# Fitting a nanobody to an acidic helix of NrdI

This site on NrdI, the class Ib ribonucleotide reductase assembly flavoprotein from Bacillales, posed a problem of mixed chemistry. A binder had to cover nonpolar side chains on a helix and a nearby loop while accommodating the carboxylates and arginines around them. Every structure and outcome here was computed, and none was measured.

Target sequence: MIAFASRTGNVRYIVSRLRLPAIEIEEDLMLAESFLLFTYTDGLGEIPAKVKLFLERNGKLCRGVIVSGNSNFGHNVFGGAGDAIARQLKVPLVRKIDLRGFPEDYEVIHDYYEQCFRKEHIG

Starting nanobody (VHH): QLQLVESGGGLVQAGGSMRLSCAASGFASIISMGWHRQAPGKQRELVAKILLGRAYYDDSVKGRFTISRDNTKNTVYLQMNSLKVEDTAVYYCAALAIPDGEVDYYWGQGTQVTVSS

Predicted complex (target, then binder):
Amino acid sequence: MIAFASRTGNVRYIVSRLRLPAIEIEEDLMLAESFLLFTYTDGLGEIPAKVKLFLERNGKLCRGVIVSGNSNFGHNVFGGAGDAIARQLKVPLVRKIDLRGFPEDYEVIHDYYEQCFRKEHIG
Amino acid sequence: QLQLVESGGGLVQAGGSMRLSCAASGFASIISMGWHRQAPGKQRELVAKILLGRAYYDDSVKGRFTISRDNTKNTVYLQMNSLKVEDTAVYYCAALAIPDGEVDYYWGQGTQVTVSS
């Protein structure tokens, strides 16, 4: 499933267009199955506090990280929290998405999602 | 060094057949492999790919093209039958992979396929 956080609606828009199983993150949410994290970052490249708390409880179930940001804040800031979280959790950084993304971004997410979860359902 | 090396391509008459191949080297693992094509003045578009042993085709080539993969050699093949003039394009091998912790596409140099009437 996709576990996501959205502030300006960009992440929520992308998640609705992906048409994959998804749940919006709340601070005390506990999951019983594996997920991809899809979070926004702020203008300094930090993730929201509620996502940090969520990962303290559920991080072992994470299989990859997707981040949304605005590339107008510069490449050094764009998606940087995504790199850090992916390294800490020892999972792939799946995609850095600028605003609402492009068709290739959606294709990459779909293919990686199928690799992670279709294999588990089959086997 | 990560490499995708296409072979095949060239000139063929409409109604004819052609086989493309692409060998991947230097990849530790590959999520999907396949083919995209770009006709003059058009955007690059997916032709076919293999993901988890399953083949996916663009509607324009379904029933005429067959993609297959030799996982022991990381090689993908595209058998193109009943070729049409509209199939004329540069064909690019593509691999989706995670060589350094980020998921991304890797591309071959492309091979020209020209279908004459």
């Amino acid at each position: 499933m996709i576990a996501f956080a959205s502030r300006t609606g960009n992440v929520r828009y992308i998640v609705s267009r992906l048409r994959l199983p998804a749940i919006e993150i709340e601070e005390d949410l506990m999951l019983a199955e594996s997920f991809l994290l899809f979070t926004y970052t702020d203008g300094l490249g930090e993730i929201p506090a509620k996502v940090k708390l969520f990962l303290e409880r559920n991080g072992k179930l994470c299989r990859g990280v997707i981040v949304s940001g605005n590339s107008n804040f510069g490449h050094n800031v764009f998606g940087g929290a995504g790199d850090a979280i992916a390294r800490q959790l020892k999972v792939p950084l799946v995609r850095k998405i600028d605003l609402r993304g492009f068709p290739e971004d959606y294709e990459v997410i779909h293919d990686y999602y199928e690799q992670c979860f279709r294999k588990e359902h089959i086997g | 060094q990560l490499q995708l090396v296409e072979s095949g391509g060239g000139l063929v008459q409409a109604g004819g057949s052609m086989r493309l191949s692409c060998a991947a080297s230097g990849f530790a693992s590959i999520i999907s492999m396949g083919w995209h094509r770009q006709a003059p003045g058009k955007q690059r578009e997916l032709v076919a790919k293999i993901l988890l042993g399953r083949a996916y085709y663009d509607d324009s080539v379904k029933g005429r093209f067959t993609i297959s993969r030799d996982n022991t050699k990381n090689t993908v093949y595209l058998q193109m039958n009943s070729l049409k003039v509209e199939d004329t394009a540069v064909y690019y091998c593509a691999a989706l992979a995670i060589p350094d912790g980020e998921v991304d596409y890797y591309w071959g140099q492309g091979t020209q396929v020209t279908v004459s009437s």

Residues were numbered sequentially along each chain, not by an antibody scheme. Initially, the binder's CDR1 and CDR2 loops faced the target from Asp111 to Arg118, while CDR3 lay across target Val108 and formed backbone hydrogen bonds with target Leu93.

## 1. p.Leu52Gln + p.Glu102Tyr

The mutant p.Leu52Gln + p.Glu102Tyr was a better predicted binder than the start and became the current lead. In CDR2, Gln52 kept target Gln115, left Glu114 and gained a backbone hydrogen bond to Arg118. In CDR3, Glu102 had sat near the equally negative target Asp83, whereas Tyr102 hydrogen-bonded to it and still touched target Leu93. Relieving that repulsion plausibly helped, although neither change was tested alone.

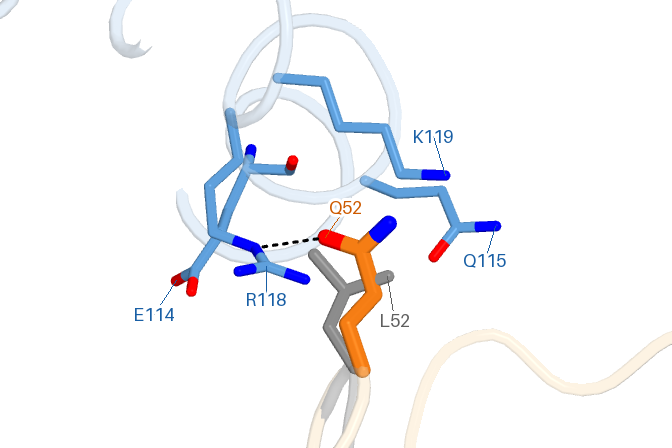
The p.Leu52Gln change, with the old side chain gray, the new one orange, and target Glu114, Gln115 and Arg118 blue. Each close-up shows one of several predicted models, with close polar atoms joined by dashes; the description keeps to bonds found in a majority of the models.

## 2. p.Gln52Leu + p.Gly101Arg

With p.Gln52Leu + p.Gly101Arg, the nanobody was predicted to bind more weakly than the current lead. Leu52 touched target Glu114 and Arg118 without the backbone hydrogen bond. In CDR3, Arg101 bonded to the backbone of target Ala86 but approached target Arg87, a possible source of repulsion.

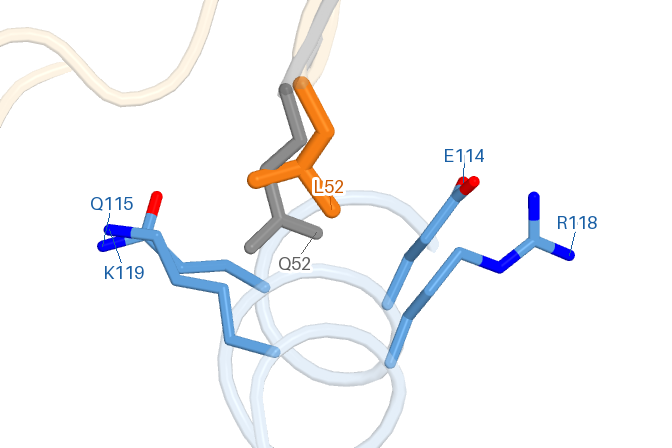
The p.Gln52Leu change beside target Glu114, Gln115 and Arg118.

## 3. p.Ile31Phe + p.Tyr102Leu

Combining p.Ile31Phe + p.Tyr102Leu gave a far poorer predicted binder. In CDR1, Phe31 met target Tyr112 and Gln115, as isoleucine had. Leu102 lost target Asp83, and binder Tyr105 lost its hydrogen bond to target Glu107. Missing polar contacts or added bulk at position 31 could have been responsible.

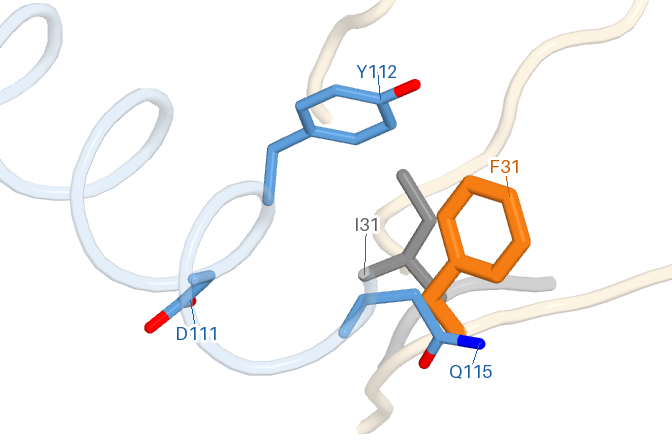
The p.Ile31Phe change beside target Asp111, Tyr112 and Gln115.

## 4. p.Gln52Tyr + p.Tyr56His

The CDR2 pair p.Gln52Tyr + p.Tyr56His was predicted to destabilize the complex. Tyr52 exchanged target Gln115 and Arg118 for Lys119 and Ile122. His56 only grazed target Glu114, probably being too short to reproduce the tyrosine's hydrogen bond.

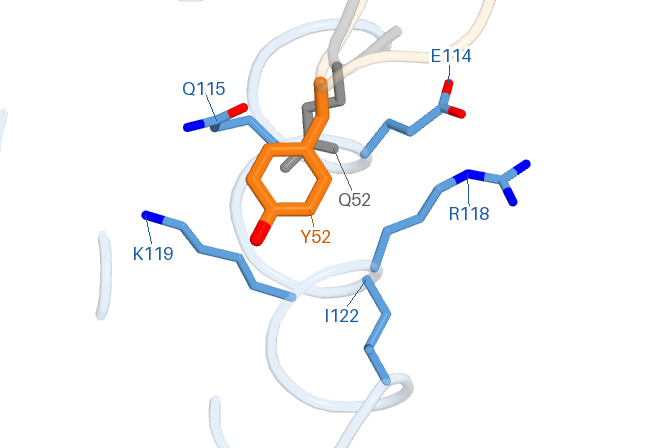
The p.Gln52Tyr change with target Gln115, Arg118, Lys119 and Ile122.

## 5. p.Arg54Trp

Alone, p.Arg54Trp in CDR2 made a poorer predicted binder. Tryptophan kept contact with target Arg118 and removed a pairing of positive charges, so the local contacts did not explain the result. Farther away, binder Tyr105 lost its hydrogen bond to target Glu107, perhaps reflecting a shifted fit.

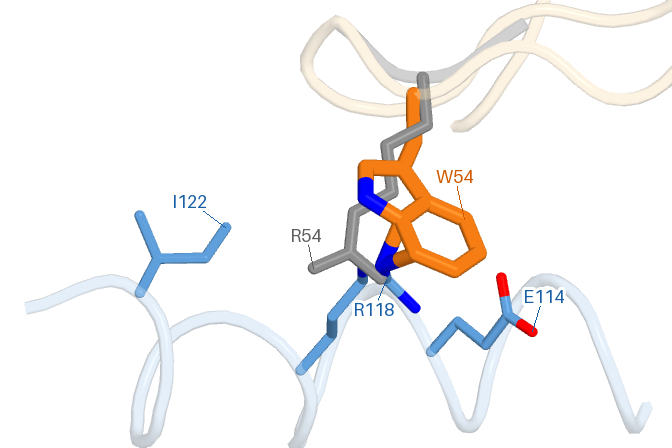
The p.Arg54Trp change near target Glu114, Arg118 and Ile122.

## 6. p.Arg54Tyr + p.Tyr102Phe

The mutant p.Arg54Tyr + p.Tyr102Phe was predicted to bind more weakly. Tyr54 stayed against target Arg118, to which binder Tyr56 gained a hydrogen bond. Phe102 retained target Leu93 but lost Asp83. This suggested a role for the missing hydroxyl, though position 54 may have shared the cost.

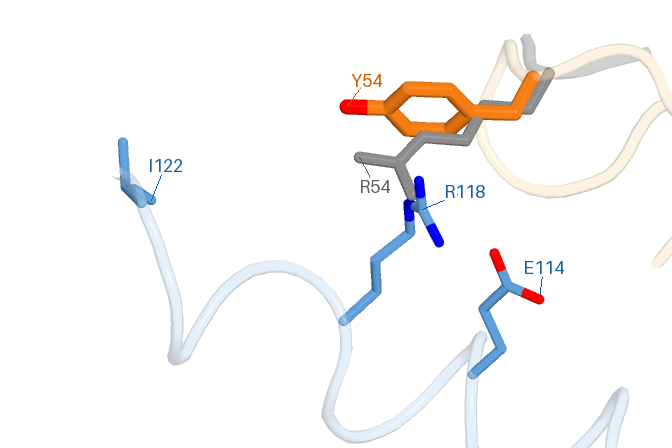
The p.Arg54Tyr change near target Glu114, Arg118 and Ile122.

## 7. p.Ile98Thr + p.Tyr102Glu

A poorer predicted binder came from p.Ile98Thr + p.Tyr102Glu in CDR3. The smaller Thr98 kept target Pro92 but no longer reached Tyr112. Glu102 gained a salt bridge to target Lys96, yet replaced the hydrogen bond to target Asp83 with a meeting of negative charges. The new bridge apparently could not compensate.

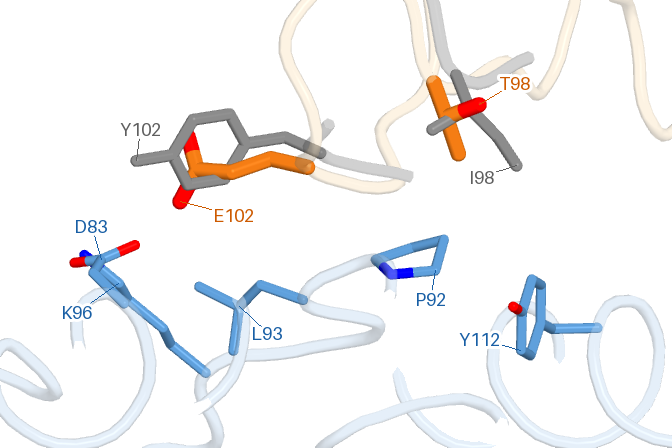
The p.Ile98Thr + p.Tyr102Glu changes with target Asp83, Pro92, Lys96 and Tyr112.

## 8. p.Ile31Leu + p.Lys49Asn

Together, p.Ile31Leu + p.Lys49Asn were predicted to destabilize the complex greatly. Ile31 had rested against target Tyr112 and Gln115, and Lys49 in CDR2 had formed a salt bridge with target Asp111. The mutant could not be placed reliably, leaving its contacts unknown. Losing a positive charge opposite an acidic helix was a plausible but unproven cause.

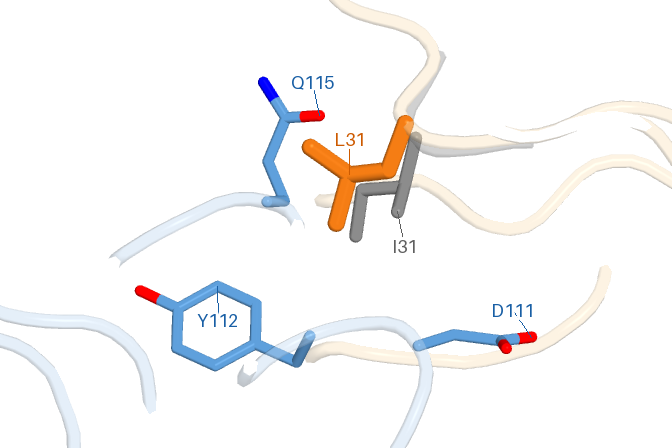
The p.Ile31Leu change with target Asp111, Tyr112 and Gln115.

## 9. p.Asp104Trp + p.Tyr105Lys

The CDR3 mutant p.Asp104Trp + p.Tyr105Lys was predicted to bind far more weakly. Binder Asp104 had formed a salt bridge with target Arg95, while Tyr105 had covered target Glu104 and Val108 and hydrogen-bonded to Glu107. No dependable arrangement emerged for the mutant, possibly because the charge pair and that ring were removed together.

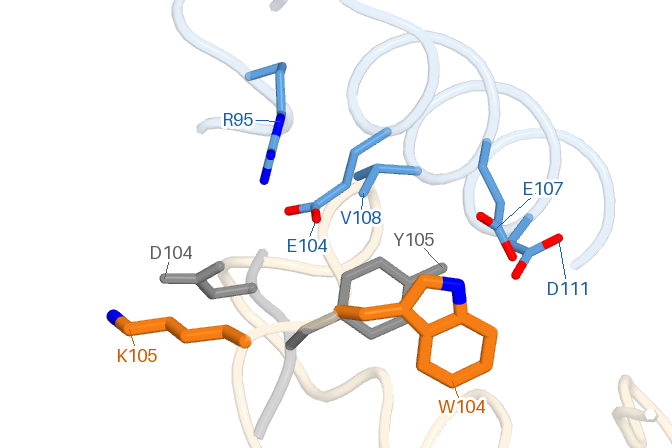
The p.Asp104Trp + p.Tyr105Lys mutant laid onto the current lead's pose, with target Arg95, Glu104, Glu107 and Val108.

## 10. p.Pro99Val

Alone, p.Pro99Val in CDR3 made a better predicted binder, which became the current lead. Neither residue touched the target consistently, and binder Ile98 lost contact with target Tyr112, so the contacts did not explain the gain. Removing proline's backbone constraint may have let the loop settle differently.

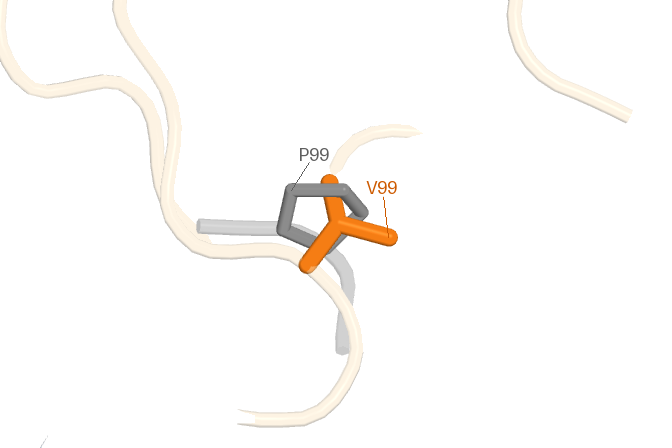
The p.Pro99Val change, with no target residue near enough to draw.

## 11. p.Ile31Val + p.Tyr105Asp

Weaker binding was predicted for p.Ile31Val + p.Tyr105Asp. Val31 preserved contacts with target Asp111, Tyr112 and Gln115. Asp105 lost the hydrogen bond to target Glu107 and only brushed Arg95 and Val108. Binder Val103 also left target Val108, and binder Asp104 lost its bridge to target Arg95. A short carboxylate probably substituted poorly for a ring on this acidic helix.

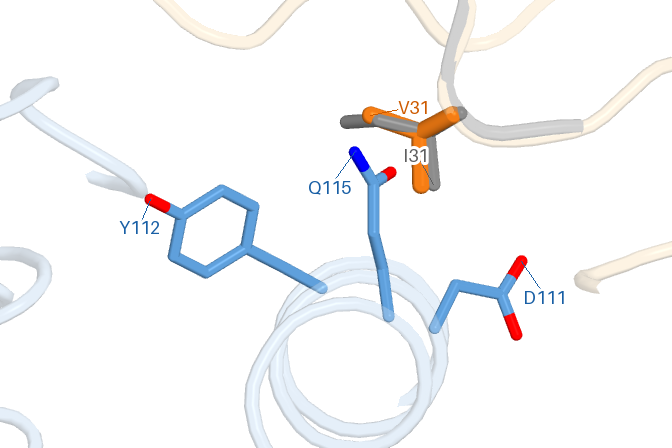
The p.Ile31Val change beside target Asp111, Tyr112 and Gln115.

## 12. p.Ile30Ser + p.Ile31Ser

The CDR1 pair p.Ile30Ser + p.Ile31Ser left predicted binding about the same and was not kept. Position 30 remained peripheral, while Ser31 lost target Asp111 and Tyr112 and merely skimmed Gln115. Binder Tyr56 also lost its bond to target Glu114. New backbone-mediated hydrogen bonds to target Gln115, Lys119 and His121 may have compensated.

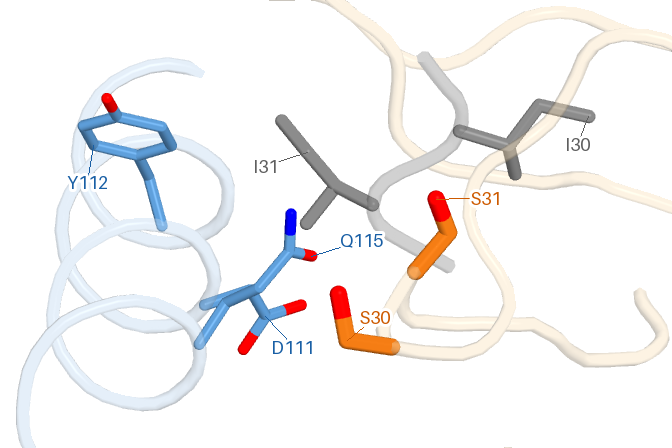
The p.Ile30Ser + p.Ile31Ser changes beside target Asp111, Tyr112 and Gln115.

## 13. p.Gln52Leu + p.Tyr102Arg

The mutant p.Gln52Leu + p.Tyr102Arg was a comparable predicted binder, so the current lead stayed. Leu52 added target Glu114 and Arg118 to the Gln115 contact that glutamine made in this lead. Arg102 formed a salt bridge with target Asp83 but approached target Lys96, so attraction and repulsion may have offset each other.

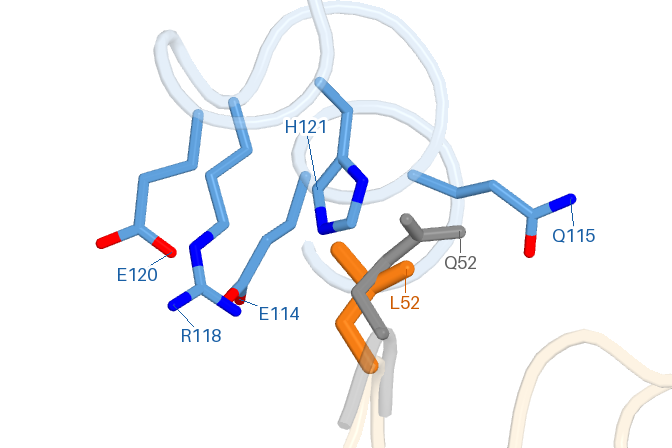
The p.Gln52Leu change with target Glu114, Gln115, Arg118 and His121.

## 14. p.Gln52Leu + p.Arg54Asp

Predicted stability hardly moved with p.Gln52Leu + p.Arg54Asp, and neither change was retained. Leu52 again spread across target Glu114, Gln115 and Arg118. Asp54 formed a salt bridge with target Arg118, replacing this lead's bridge from Arg54 to target Glu114. Binder Tyr56 switched partners likewise, suggesting a roughly even trade.

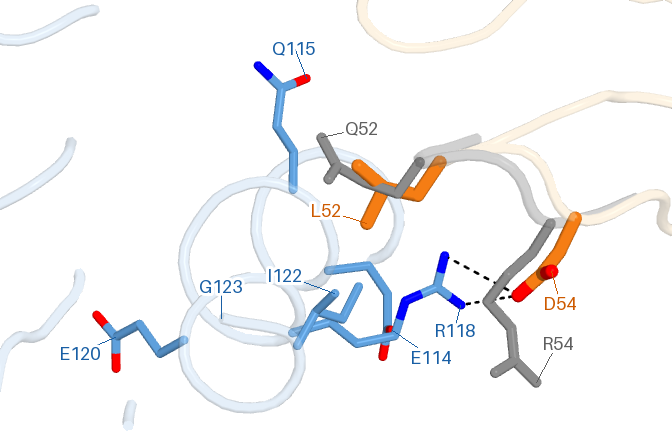
The p.Gln52Leu + p.Arg54Asp changes with target Glu114, Gln115 and Arg118.

## 15. p.Ile31Leu + p.Gly101Tyr

The pair p.Ile31Leu + p.Gly101Tyr was predicted to destabilize the complex. Leu31 lost target Asp111, and Tyr101 kept the backbone bond to target Leu93 without gaining contacts through its ring. Binder Tyr105 left target Glu104 and bonded to Asp111. Glycine may have suited the loop's shape better, though its effect was not isolated.

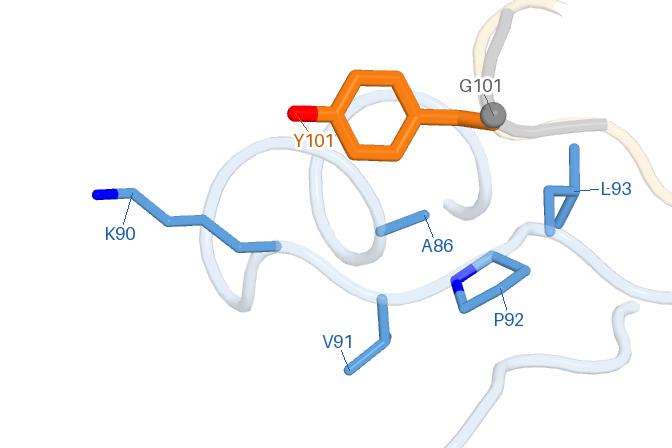
The p.Gly101Tyr change near target Ala86, Pro92 and Leu93.

## 16. p.Gln52Val + p.Tyr105Phe

With p.Gln52Val + p.Tyr105Phe, the nanobody was predicted to bind more tightly, and both changes were kept. Val52 traded target Gln115 for Glu114 and Arg118, presumably against their nonpolar stems. Phe105 covered target Glu104, Glu107 and Val108 without tyrosine's hydrogen bond, suggesting that the ring sufficed. Binder Ser32 gained a hydrogen bond to target Asp111. Either change could have driven the gain.

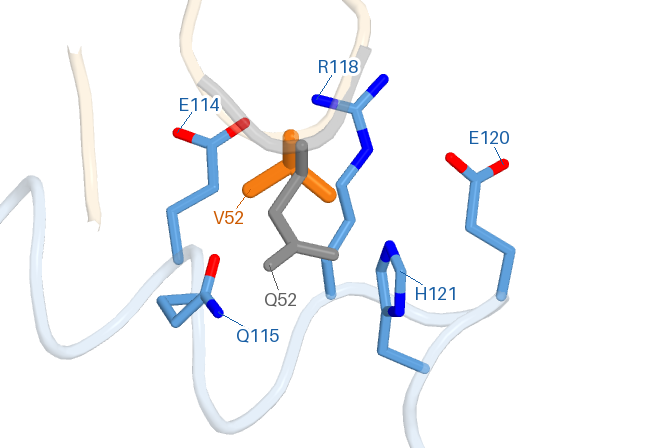
The p.Gln52Val change with target Glu114, Gln115 and Arg118.

## What the predictions favored

Mutant 16 was the best design and a far better predicted binder than the start, carrying p.Leu52Val + p.Pro99Val + p.Glu102Tyr + p.Tyr105Phe.

Final sequence: QLQLVESGGGLVQAGGSMRLSCAASGFASIISMGWHRQAPGKQRELVAKILVGRAYYDDSVKGRFTISRDNTKNTVYLQMNSLKVEDTAVYYCAALAIVDGYVDFYWGQGTQVTVSS

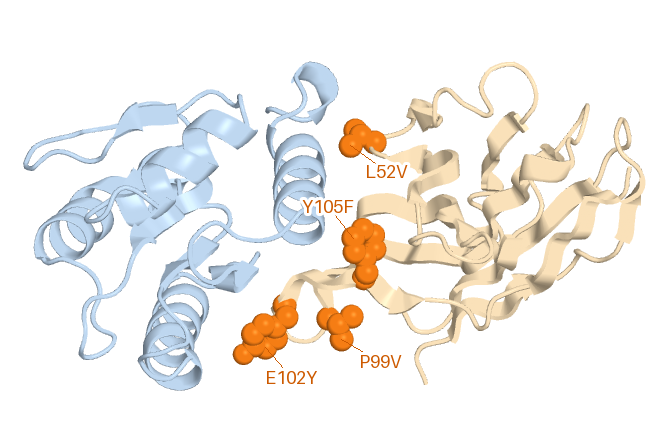
The final complex, with the target pale blue, the binder pale orange and side chains differing from the start as orange spheres.

The predictions favored a CDR3 whose Gly101 and Val103 paired with the backbone of target Leu93, with nonpolar Leu96, Ile98 and Val103 covering target Pro92, Val94, Val108 and Tyr112. Binder position 102 appeared to prefer a hydrogen-bond donor for target Asp83, and position 105 an aromatic ring over target Val108. Valine in place of binder Pro99 was the only gain isolated to a single change.

Around this core, the favored design kept salt bridges from binder Lys49 to target Glu107 and Asp111, and from binder Asp104 to target Arg95. Compact Val52 and hydrogen-bonding Tyr56 faced target Glu114.

Mostly on the evidence of paired changes, the predictions argued against replacing those bridging residues, or giving the binder aromatics at 54, large side chains at 101, acidic or purely nonpolar residues at 102, or a charge at 105.